A nanobody against ribosomal protein bS6

The binder covers a patch of helix and loop on small ribosomal subunit protein bS6 from Verrucomicrobiota, where charged and polar side chains mingle with a few hydrophobic ones. Every structure and outcome described here is computed, and none is measured.

Target sequence: MHTKTYKASFILDTHNYNQPTETIIERLKTVITSIQGEILNVLDMGDKALSRVTKQKFTSGRYVQIDIKGPGSIPQVLKEKLRLDKTINRILIETI

Starting nanobody: EVQLVESGGGLVQAGGSLRLSCVASGISSKLPFAAWYRQPPGNERDWVATIVKKKPYLADSVKGRFTVSRDNAKNTLYLQMNSLEPEDTATYYCWDFGENIWGQGTLVTVSS

Predicted starting complex, target first:
């Protein structure tokens, strides 16, 4: 069994769906554990705004990072399971 | 081929109770991530309740009056609505945000 450690970074849409951030984070943790990921750490980095002078479409969002230990399939399967979730604007997964 | 069907809406007097059901069909798994929303006449959809695993989350406007629950064996999400008020009048929708599908809605009308 080969496990790796990942840092998954999420930008959450806290404006358009009016759900408490806690419910979104708990759903993320549930999805991660359902694909054999172990939650090592959750860092809620709070709301951040992108400057209007940038070319980014996002004006603001809640930034959350989750450290995960699990199989090598985590990056692909996690992105696929969250692909249609409109409360998640961006997912970046790094192997560390 | 995944379909959500809400039921249990109707006309009820203020102070009354209703239980809404949302049945999922055509999926290979349970409703792992489900929520209730409502759309009052002439307004946008608002979040009402979400259940994650077994923990319910409710909007402030309905805390203490509504409860949300799930029966995984029946692929059914419930919304128990007590102490109904006229401002609860809306079309109620369930949403499976994992599959990103909505039901067709069930109308709740609360008369004074």
């Amino acid at each position: 069994m080969h496990t790796k450690t990942y840092k998954a970074s999420f930008i959450l849409d806290t404006h358009n769906y009016n759900q408490p951030t806690e419910t979104i984070i708990e759903r993320l943790k549930t999805v991660i554990t359902s694909i054999q990921g172990e939650i090592l750490n959750v860092l809620d980095m709070g709301d951040k705004a992108l400057s209007r002078v940038t070319k980014q479409k996002f004006t603001s969002g809640r930034y959350v990072q989750i450290d995960i230990k699990g199989p090598g399939s985590i990056p692909q399967v996690l992105k696929e399971k969250l692909r249609l979730d409109k409360t998640i604007n961006r997912i970046l997964i790094e192997t560390i | 081929e995944v379909q959500l069907v809400e039921s249990g809406g109707g006309l009820v007097q203020a102070g009354g109770s209703l239980r809404l059901s949302c049945v999922a069909s055509g999926i290979s798994s349970k409703l792992p991530f489900a929520a209730w929303y409502r759309q009052p006449p002439g307004n946008e959809r608002d979040w009402v309740a979400t259940i994650v695993k077994k923990k319910p989350y409710l909007a402030d406007s309905v805390k203490g009056r509504f409860t949300v629950s799930r029966d995984n064996a029946k692929n059914t999400l419930y919304l128990q609505m007590n102490s109904l008020e006229p401002e609860d009048t809306a079309t109620y929708y369930c949403w499976d945000f994992g599959e990103n599908i909505w039901g067709q809605g069930t109308l709740v009308t609360v008369s004074s």

Residues are numbered sequentially along each chain, without an antibody numbering scheme. Each trial makes substitutions in the nanobody and is compared with the reference, the best design so far. The binder's three variable loops are CDR1, CDR2 and CDR3.

Q: What happens with V52I/F97I, when the binder's Val52 in CDR2 rests on target Glu26 and Arg27, and its Phe97 in CDR3 on Arg27?

A: The pair ranks worse than the starting design, and no reliable binding pose emerges. Crowding at 52 or loss of the flat ring at 97 could be responsible, but the trial cannot separate them.

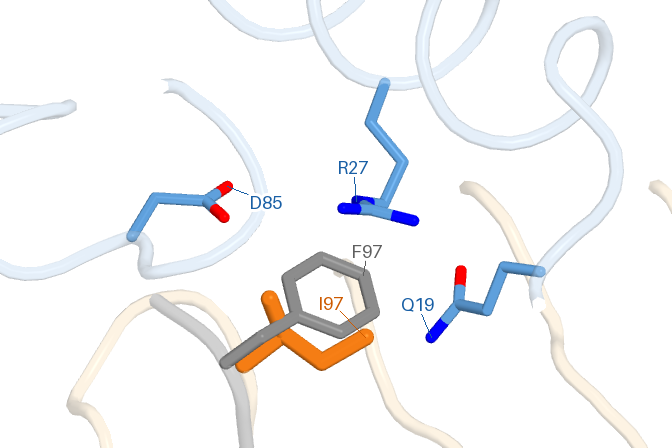
F97I laid onto the earlier pose near target Gln19, Arg27 and Asp85, with the old side chain gray, the new one orange and target residues blue. In every panel, a dashed line is a polar contact in that particular model; some don't hold up in repeat predictions, and the text doesn't count them.

Q: In CDR2, Lys53 lies against target Thr30, and Tyr57 against target Glu22 and Thr23. How does K53T/Y57F fare?

A: It ranks better and becomes the reference. Thr53 only grazes Thr30, while Phe57 keeps the old contacts and adds Glu26. The binder's Trp47 also gains contact with target Asn18, and its Lys55 with Glu26. The loop may settle more snugly on the helix, though neither substitution can be credited alone.

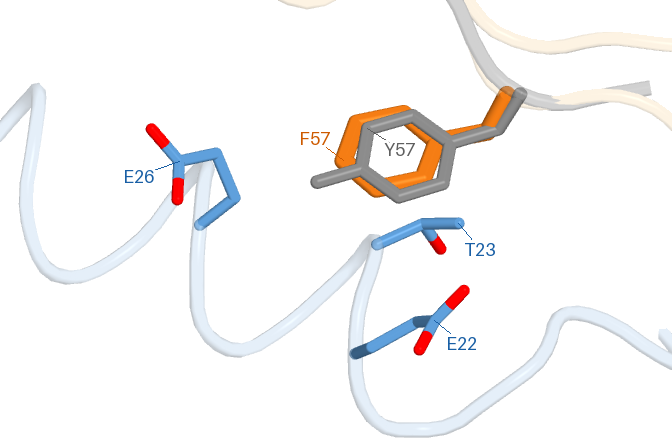
Y57F beside target Glu22, Thr23 and Glu26.

Q: Phe57 now covers target Glu22, Thr23 and Glu26. What does F57A do?

A: This variant ranks far worse, with no dependable pose. A methyl group probably cannot replace the broad contact that the ring makes with threonine and the carbon stems of the glutamates.

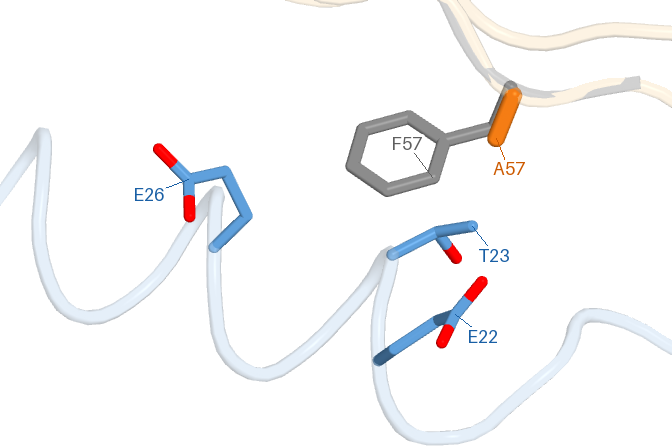
F57A laid onto the earlier pose, with target Glu22, Thr23 and Glu26.

Q: Phe33 in CDR1 sits on target Arg27, Thr30 and Val31, and Asn100 in CDR3 on target Leu84 and Lys86. What comes of F33H/N100L?

A: The result ranks far worse, and its placement on the target is uncertain. One site becomes more polar and the other more hydrophobic, and either could be the cause.

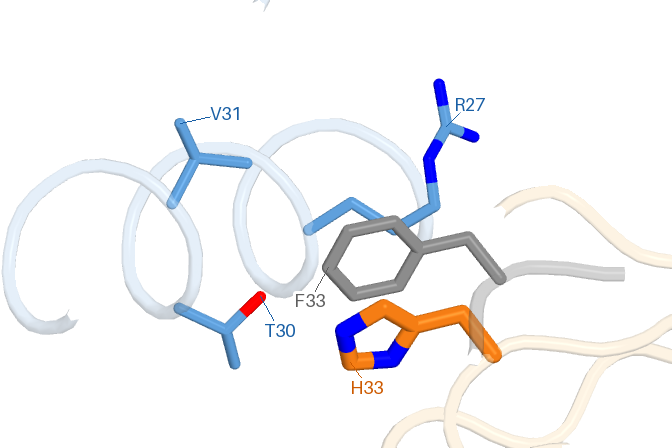
F33H with target Arg27, Thr30 and Val31.

Q: What about F33V, at the same binder position facing target Arg27, Thr30 and Val31?

A: It ranks far worse and yields no trustworthy pose. Valine is hydrophobic but short and branched, so it may lack the reach this position needs.

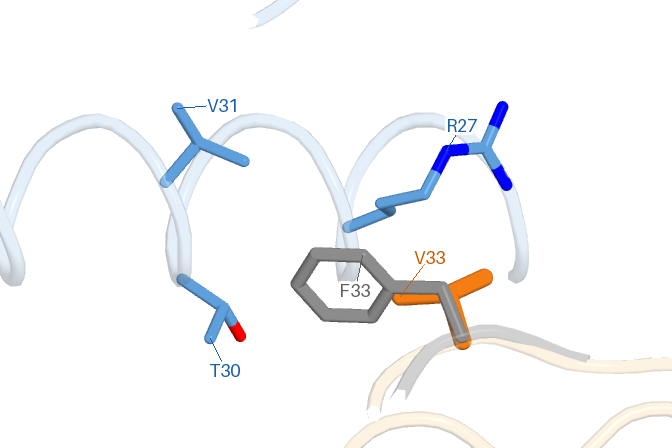
F33V laid onto the earlier pose, with target Arg27, Thr30 and Val31.

Q: F57Y/N100M changes the ring lying on target Glu22, Thr23 and Glu26, and the asparagine lying on target Leu84 and Lys86. How does it compare?

A: It ranks far worse, without a convincing pose. The starting design docks with Tyr57, which casts some suspicion on Met100, but neither substitution is tested alone.

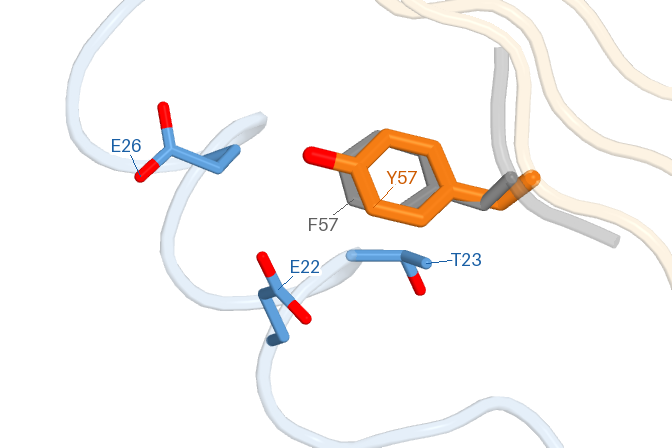
F57Y with target Glu22, Thr23 and Glu26.

Q: Ser28 in CDR1 has no consistent contact with the target, whereas Phe57 meets its Glu22, Thr23 and Glu26. Where does S28T/F57L land?

A: The pair ranks far worse, and the prediction settles on no pose. Leucine may be a poor stand-in for a flat ring, although an effect of Thr28 on the loop remains possible.

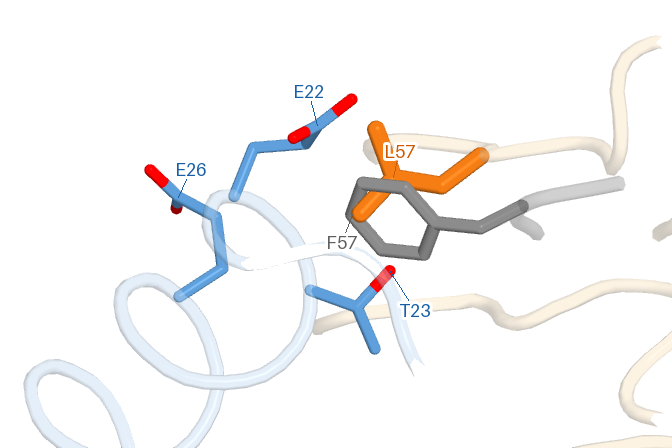
F57L with target Glu22, Thr23 and Glu26.

Q: Val52 nestles against target Glu26 and Arg27. What is the effect of V52L?

A: The design ranks far worse and cannot be placed reliably. Leucine is longer and branches farther from the backbone. Together with the earlier Ile52 variant, this suggests little spare room against the helix.

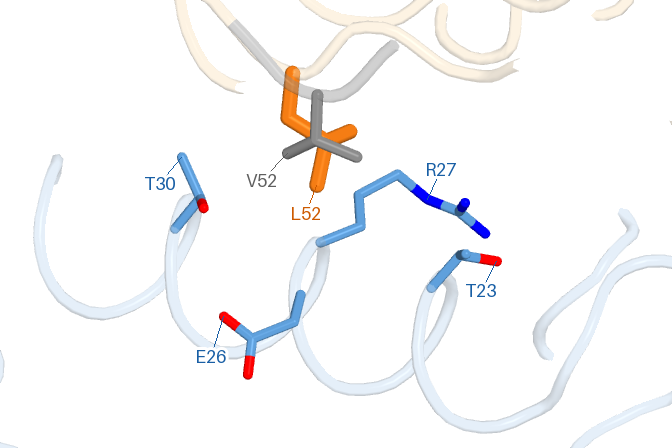
V52L among target Thr23, Glu26, Arg27 and Thr30.

Q: Thr50 in CDR2 brushes target Gln19 and Thr23. How does T50L turn out?

A: It ranks far worse, with no credible pose. Leucine adds bulk and removes a hydroxyl beside polar target residues, and either change could spoil the fit.

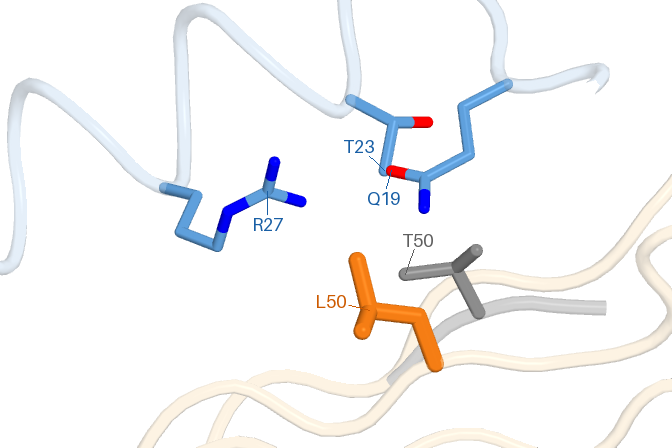
T50L with target Gln19, Thr23 and Arg27.

Q: Ala35 in CDR1 just reaches target Gln19. What follows from A35G?

A: The variant ranks worse. Gly35 keeps no regular contact with the target. The missing methyl may leave a small gap, or glycine may loosen the binder's backbone.

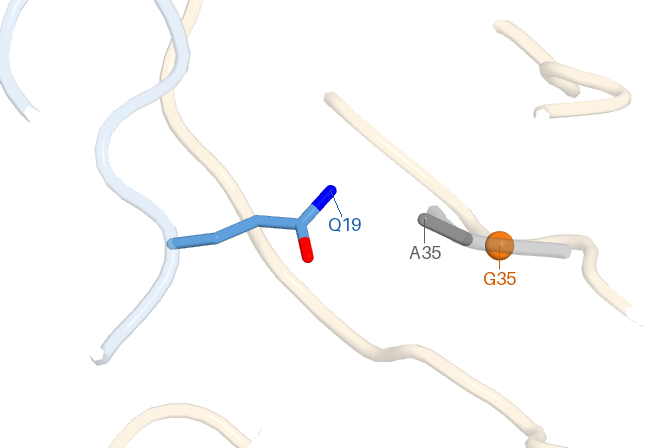
A35G near target Gln19.

Q: Gly98 in CDR3 lightly touches target Leu84. What does G98F bring?

A: It ranks worse, and the pose is left unresolved. A large, rigid ring may be hard to accommodate here.

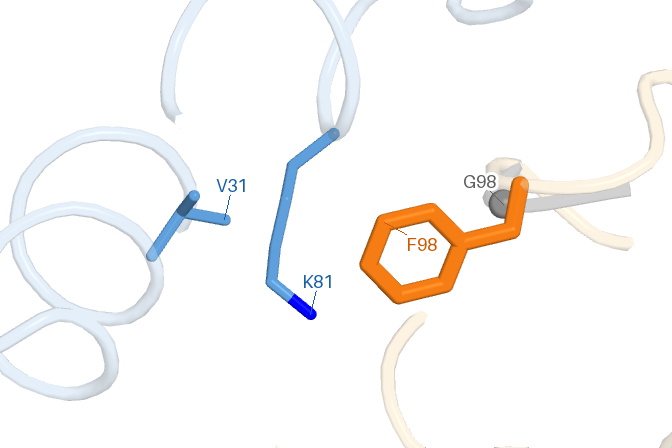
G98F laid onto the earlier pose, with target Val31 and Lys81.

Q: F57H/E99V alters the ring on target Glu22, Thr23 and Glu26, along with a CDR3 glutamate that grazes target Leu84. What is the result?

A: The pair ranks far worse and gives no secure pose. Histidine's smaller, polar ring may cover the helix less well, but removing the charge at 99 could also matter.

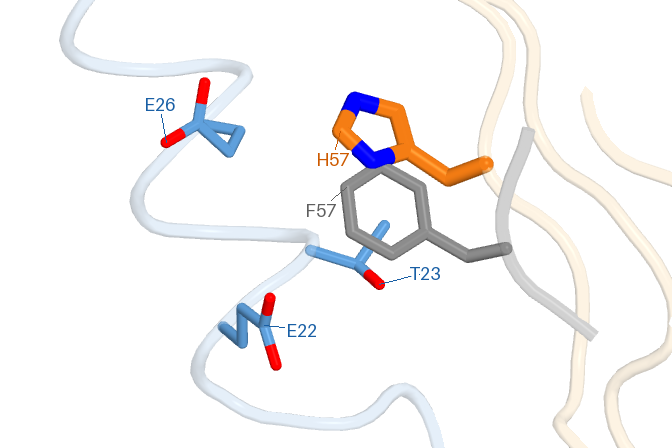
F57H with target Glu22, Thr23 and Glu26.

Q: How does T50Y do, given Thr50's faint contact with target Gln19 and Thr23?

A: It ranks far worse, lacking any reliable pose. Tyrosine keeps a hydroxyl but carries it on a much larger frame. Since leucine also fares badly, limited space is the likely explanation.

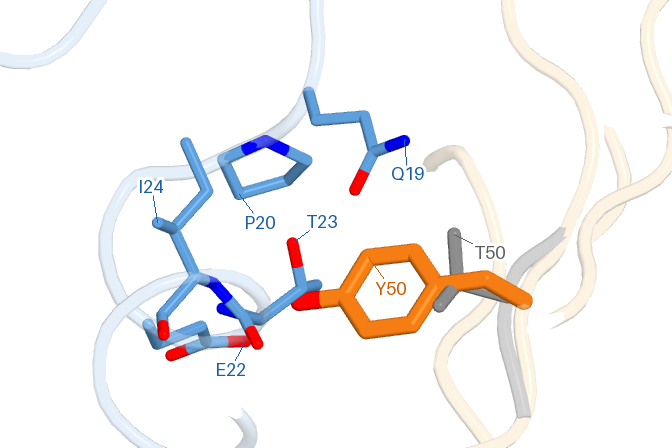
T50Y laid onto the earlier pose, with target Gln19, Pro20, Glu22, Thr23 and Ile24.

Q: In the reference, Phe97 leans on target Gln19 and Arg27. What does F97Y change?

A: The design ranks better, and Tyr97 is carried forward. It keeps those contacts, forms a hydrogen bond with Gln19 and reaches target Thr87, while the binder's Trp47 loses target Asn18. The gain plausibly comes from keeping the ring and adding a hydroxyl where polar partners are available.

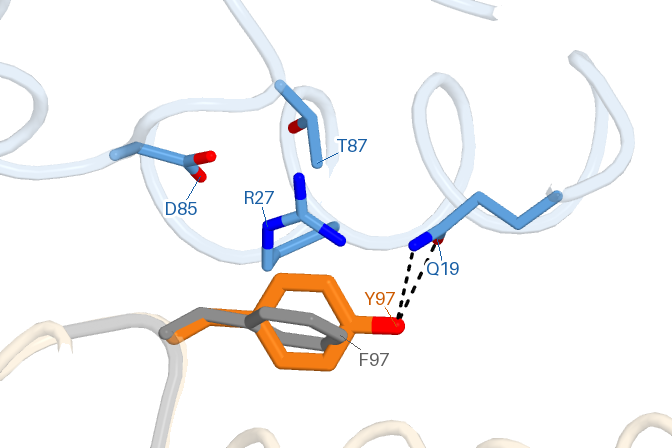
F97Y with target Gln19, Arg27, Asp85 and Thr87.

Q: Asn100 rests on target Leu84 and Lys86. How does N100Y compare?

A: This one ranks far worse. Tyr100 touches Lys86 and hydrogen-bonds to its backbone, but no longer lies on Leu84. The binder's Tyr37 also stops packing against target Tyr17, and its Trp95 and Tyr97 lose target Thr87. The large ring seems to gain one bond at the cost of unseating its neighbors.

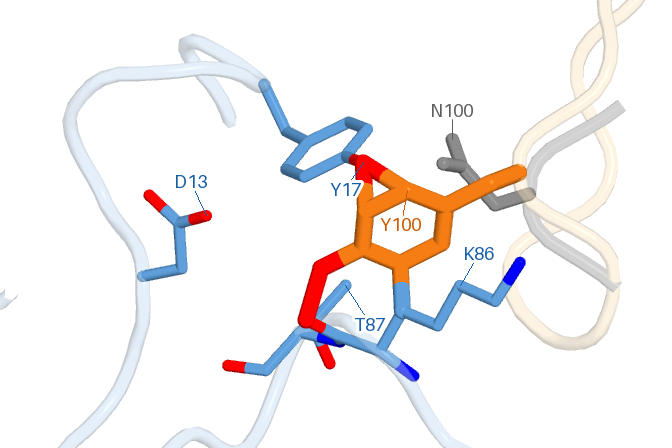
N100Y with target Asp13, Tyr17, Lys86 and Thr87, the old binder laid onto the new pose.

Q: Pro32 in CDR1 makes no lasting contact with the target. What happens with P32I?

A: It ranks better and takes over as the reference. Ile32 makes no lasting contact either. Elsewhere, the binder's Trp47 regains target Asn18 and its Thr50 hydrogen-bonds to target Gln19, while its Tyr97 lets go of Gln19 and its Val52 of target Arg27. These exchanges do not clearly explain the gain. Removing proline's backbone constraint may let the loop sit differently.

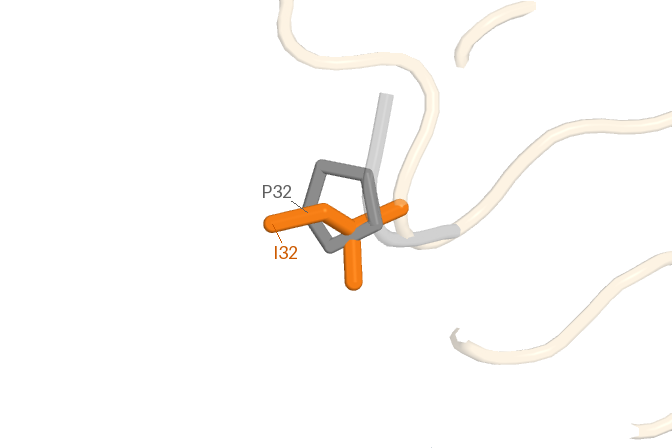
P32I, with no target residue close enough to be drawn.

Q: Phe33 still spans target Arg27, Thr30 and Val31. What is the outcome of F33Q?

A: The variant ranks worse. Gln33 retains only Arg27. The binder's Val52 picks up target Arg27 and Thr30, and its Trp47 trades target Asn18 for Thr23, while its Thr50 loses both Thr23 and the hydrogen bond to Gln19. Glutamine appears long enough to keep the binder docked, but leaves hydrophobic surface around Val31 uncovered.

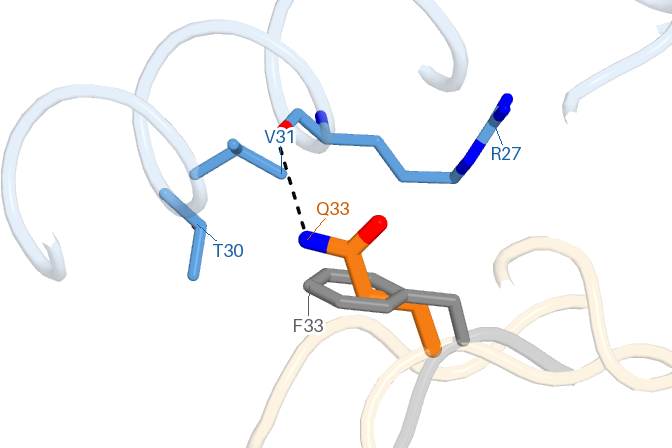
F33Q with target Arg27, Thr30 and Val31.

Q: What about F33Q/G98L, which replaces that same phenylalanine and a glycine now skimming target Arg27, Leu84 and Asp85?

A: The pair ranks better, and both substitutions enter the reference. Gln33 lies on Arg27 and hydrogen-bonds to its backbone. Leu98 lightly touches target Val31, Lys81, Leu82, Leu84 and Asp85, and the shifts at binder positions 47, 50 and 52 repeat those of the previous trial.

Because F33Q alone ranks worse, Leu98 makes the difference when Gln33 is present. It may cover hydrophobic surface that Phe33 vacates, and it is more flexible than the ring tried at 98 earlier. Whether it would help alongside Phe33 is untested.

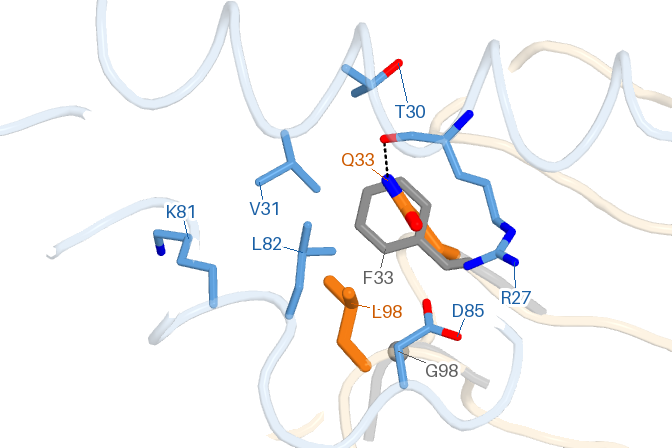
F33Q/G98L with target Arg27, Thr30, Val31, Lys81, Leu82 and Asp85.

Q: Glu99 makes only glancing contact with target Leu84. How does E99W fare?

A: It ranks far worse. Trp99 makes no more than the same glancing contact, while the binder's Gln33 loses its hydrogen bond and packing with target Arg27, and its Val52 loses target Thr30. The added bulk or lost charge may shift the binder without offering anything in return.

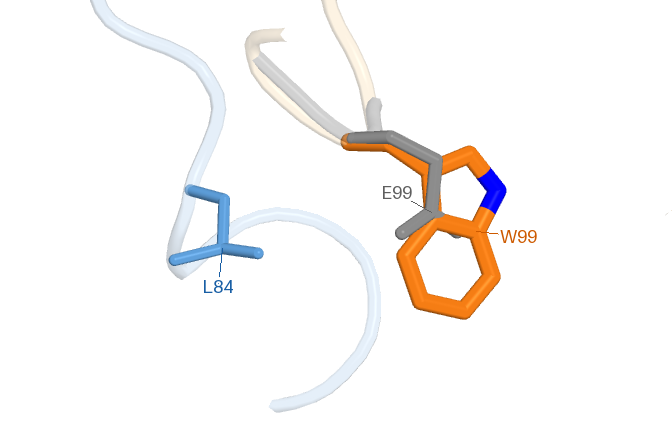
E99W beside target Leu84.

The best design overall carries P32I/F33Q/K53T/Y57F/F97Y/G98L. It ranks far better than the start, and its interface is predicted with confidence.

Final nanobody: EVQLVESGGGLVQAGGSLRLSCVASGISSKLIQAAWYRQPPGNERDWVATIVTKKPFLADSVKGRFTVSRDNAKNTLYLQMNSLEPEDTATYYCWDYLENIWGQGTLVTVSS

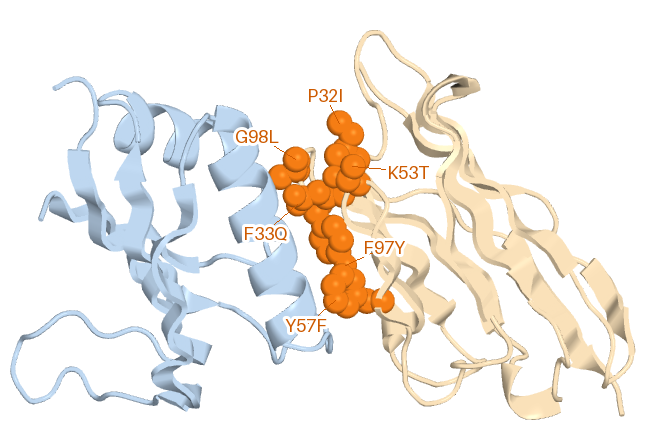
The final complex, with the target pale blue, the binder pale orange and the side chains that differ from the start as orange spheres.

Along the target helix from Glu22 to Val31, the predictions favor a flat, nonpolar ring at binder position 57 and a compact valine at 52. The binder's Lys55 adds a salt bridge to target Glu26. Position 33 appears to need reach: phenylalanine serves, but the preferred arrangement is glutamine bonded to the backbone of target Arg27, paired with leucine at 98. Just before it, isoleucine is favored over proline at 32.

On the target's loops, the modelled interface relies on aromatic side chains, some able to form hydrogen bonds. The binder's framework Tyr37 bonds to target Gln19 and the backbone of Tyr17, and its Trp47 covers target Gln19, Pro20 and Thr23. Its Trp95 meets target Tyr17 and Thr87. These three are never varied, so their importance is inferred from contacts alone. Tyrosine is favored at binder position 97, where it again bonds to Gln19 in the final model and lies on Arg27 and Thr87. The modest, polar Asn100 suits target Leu84 and Lys86.

The predictions disfavor larger side chains at binder positions 50 and 52, bulky rings at 98, 99 and 100, and trimming positions 33, 35 or 57 to valine, glycine or alanine, respectively. A light contact does not necessarily mean room to grow, and a substitution that ranks worse alone can still belong in a pair that ranks better.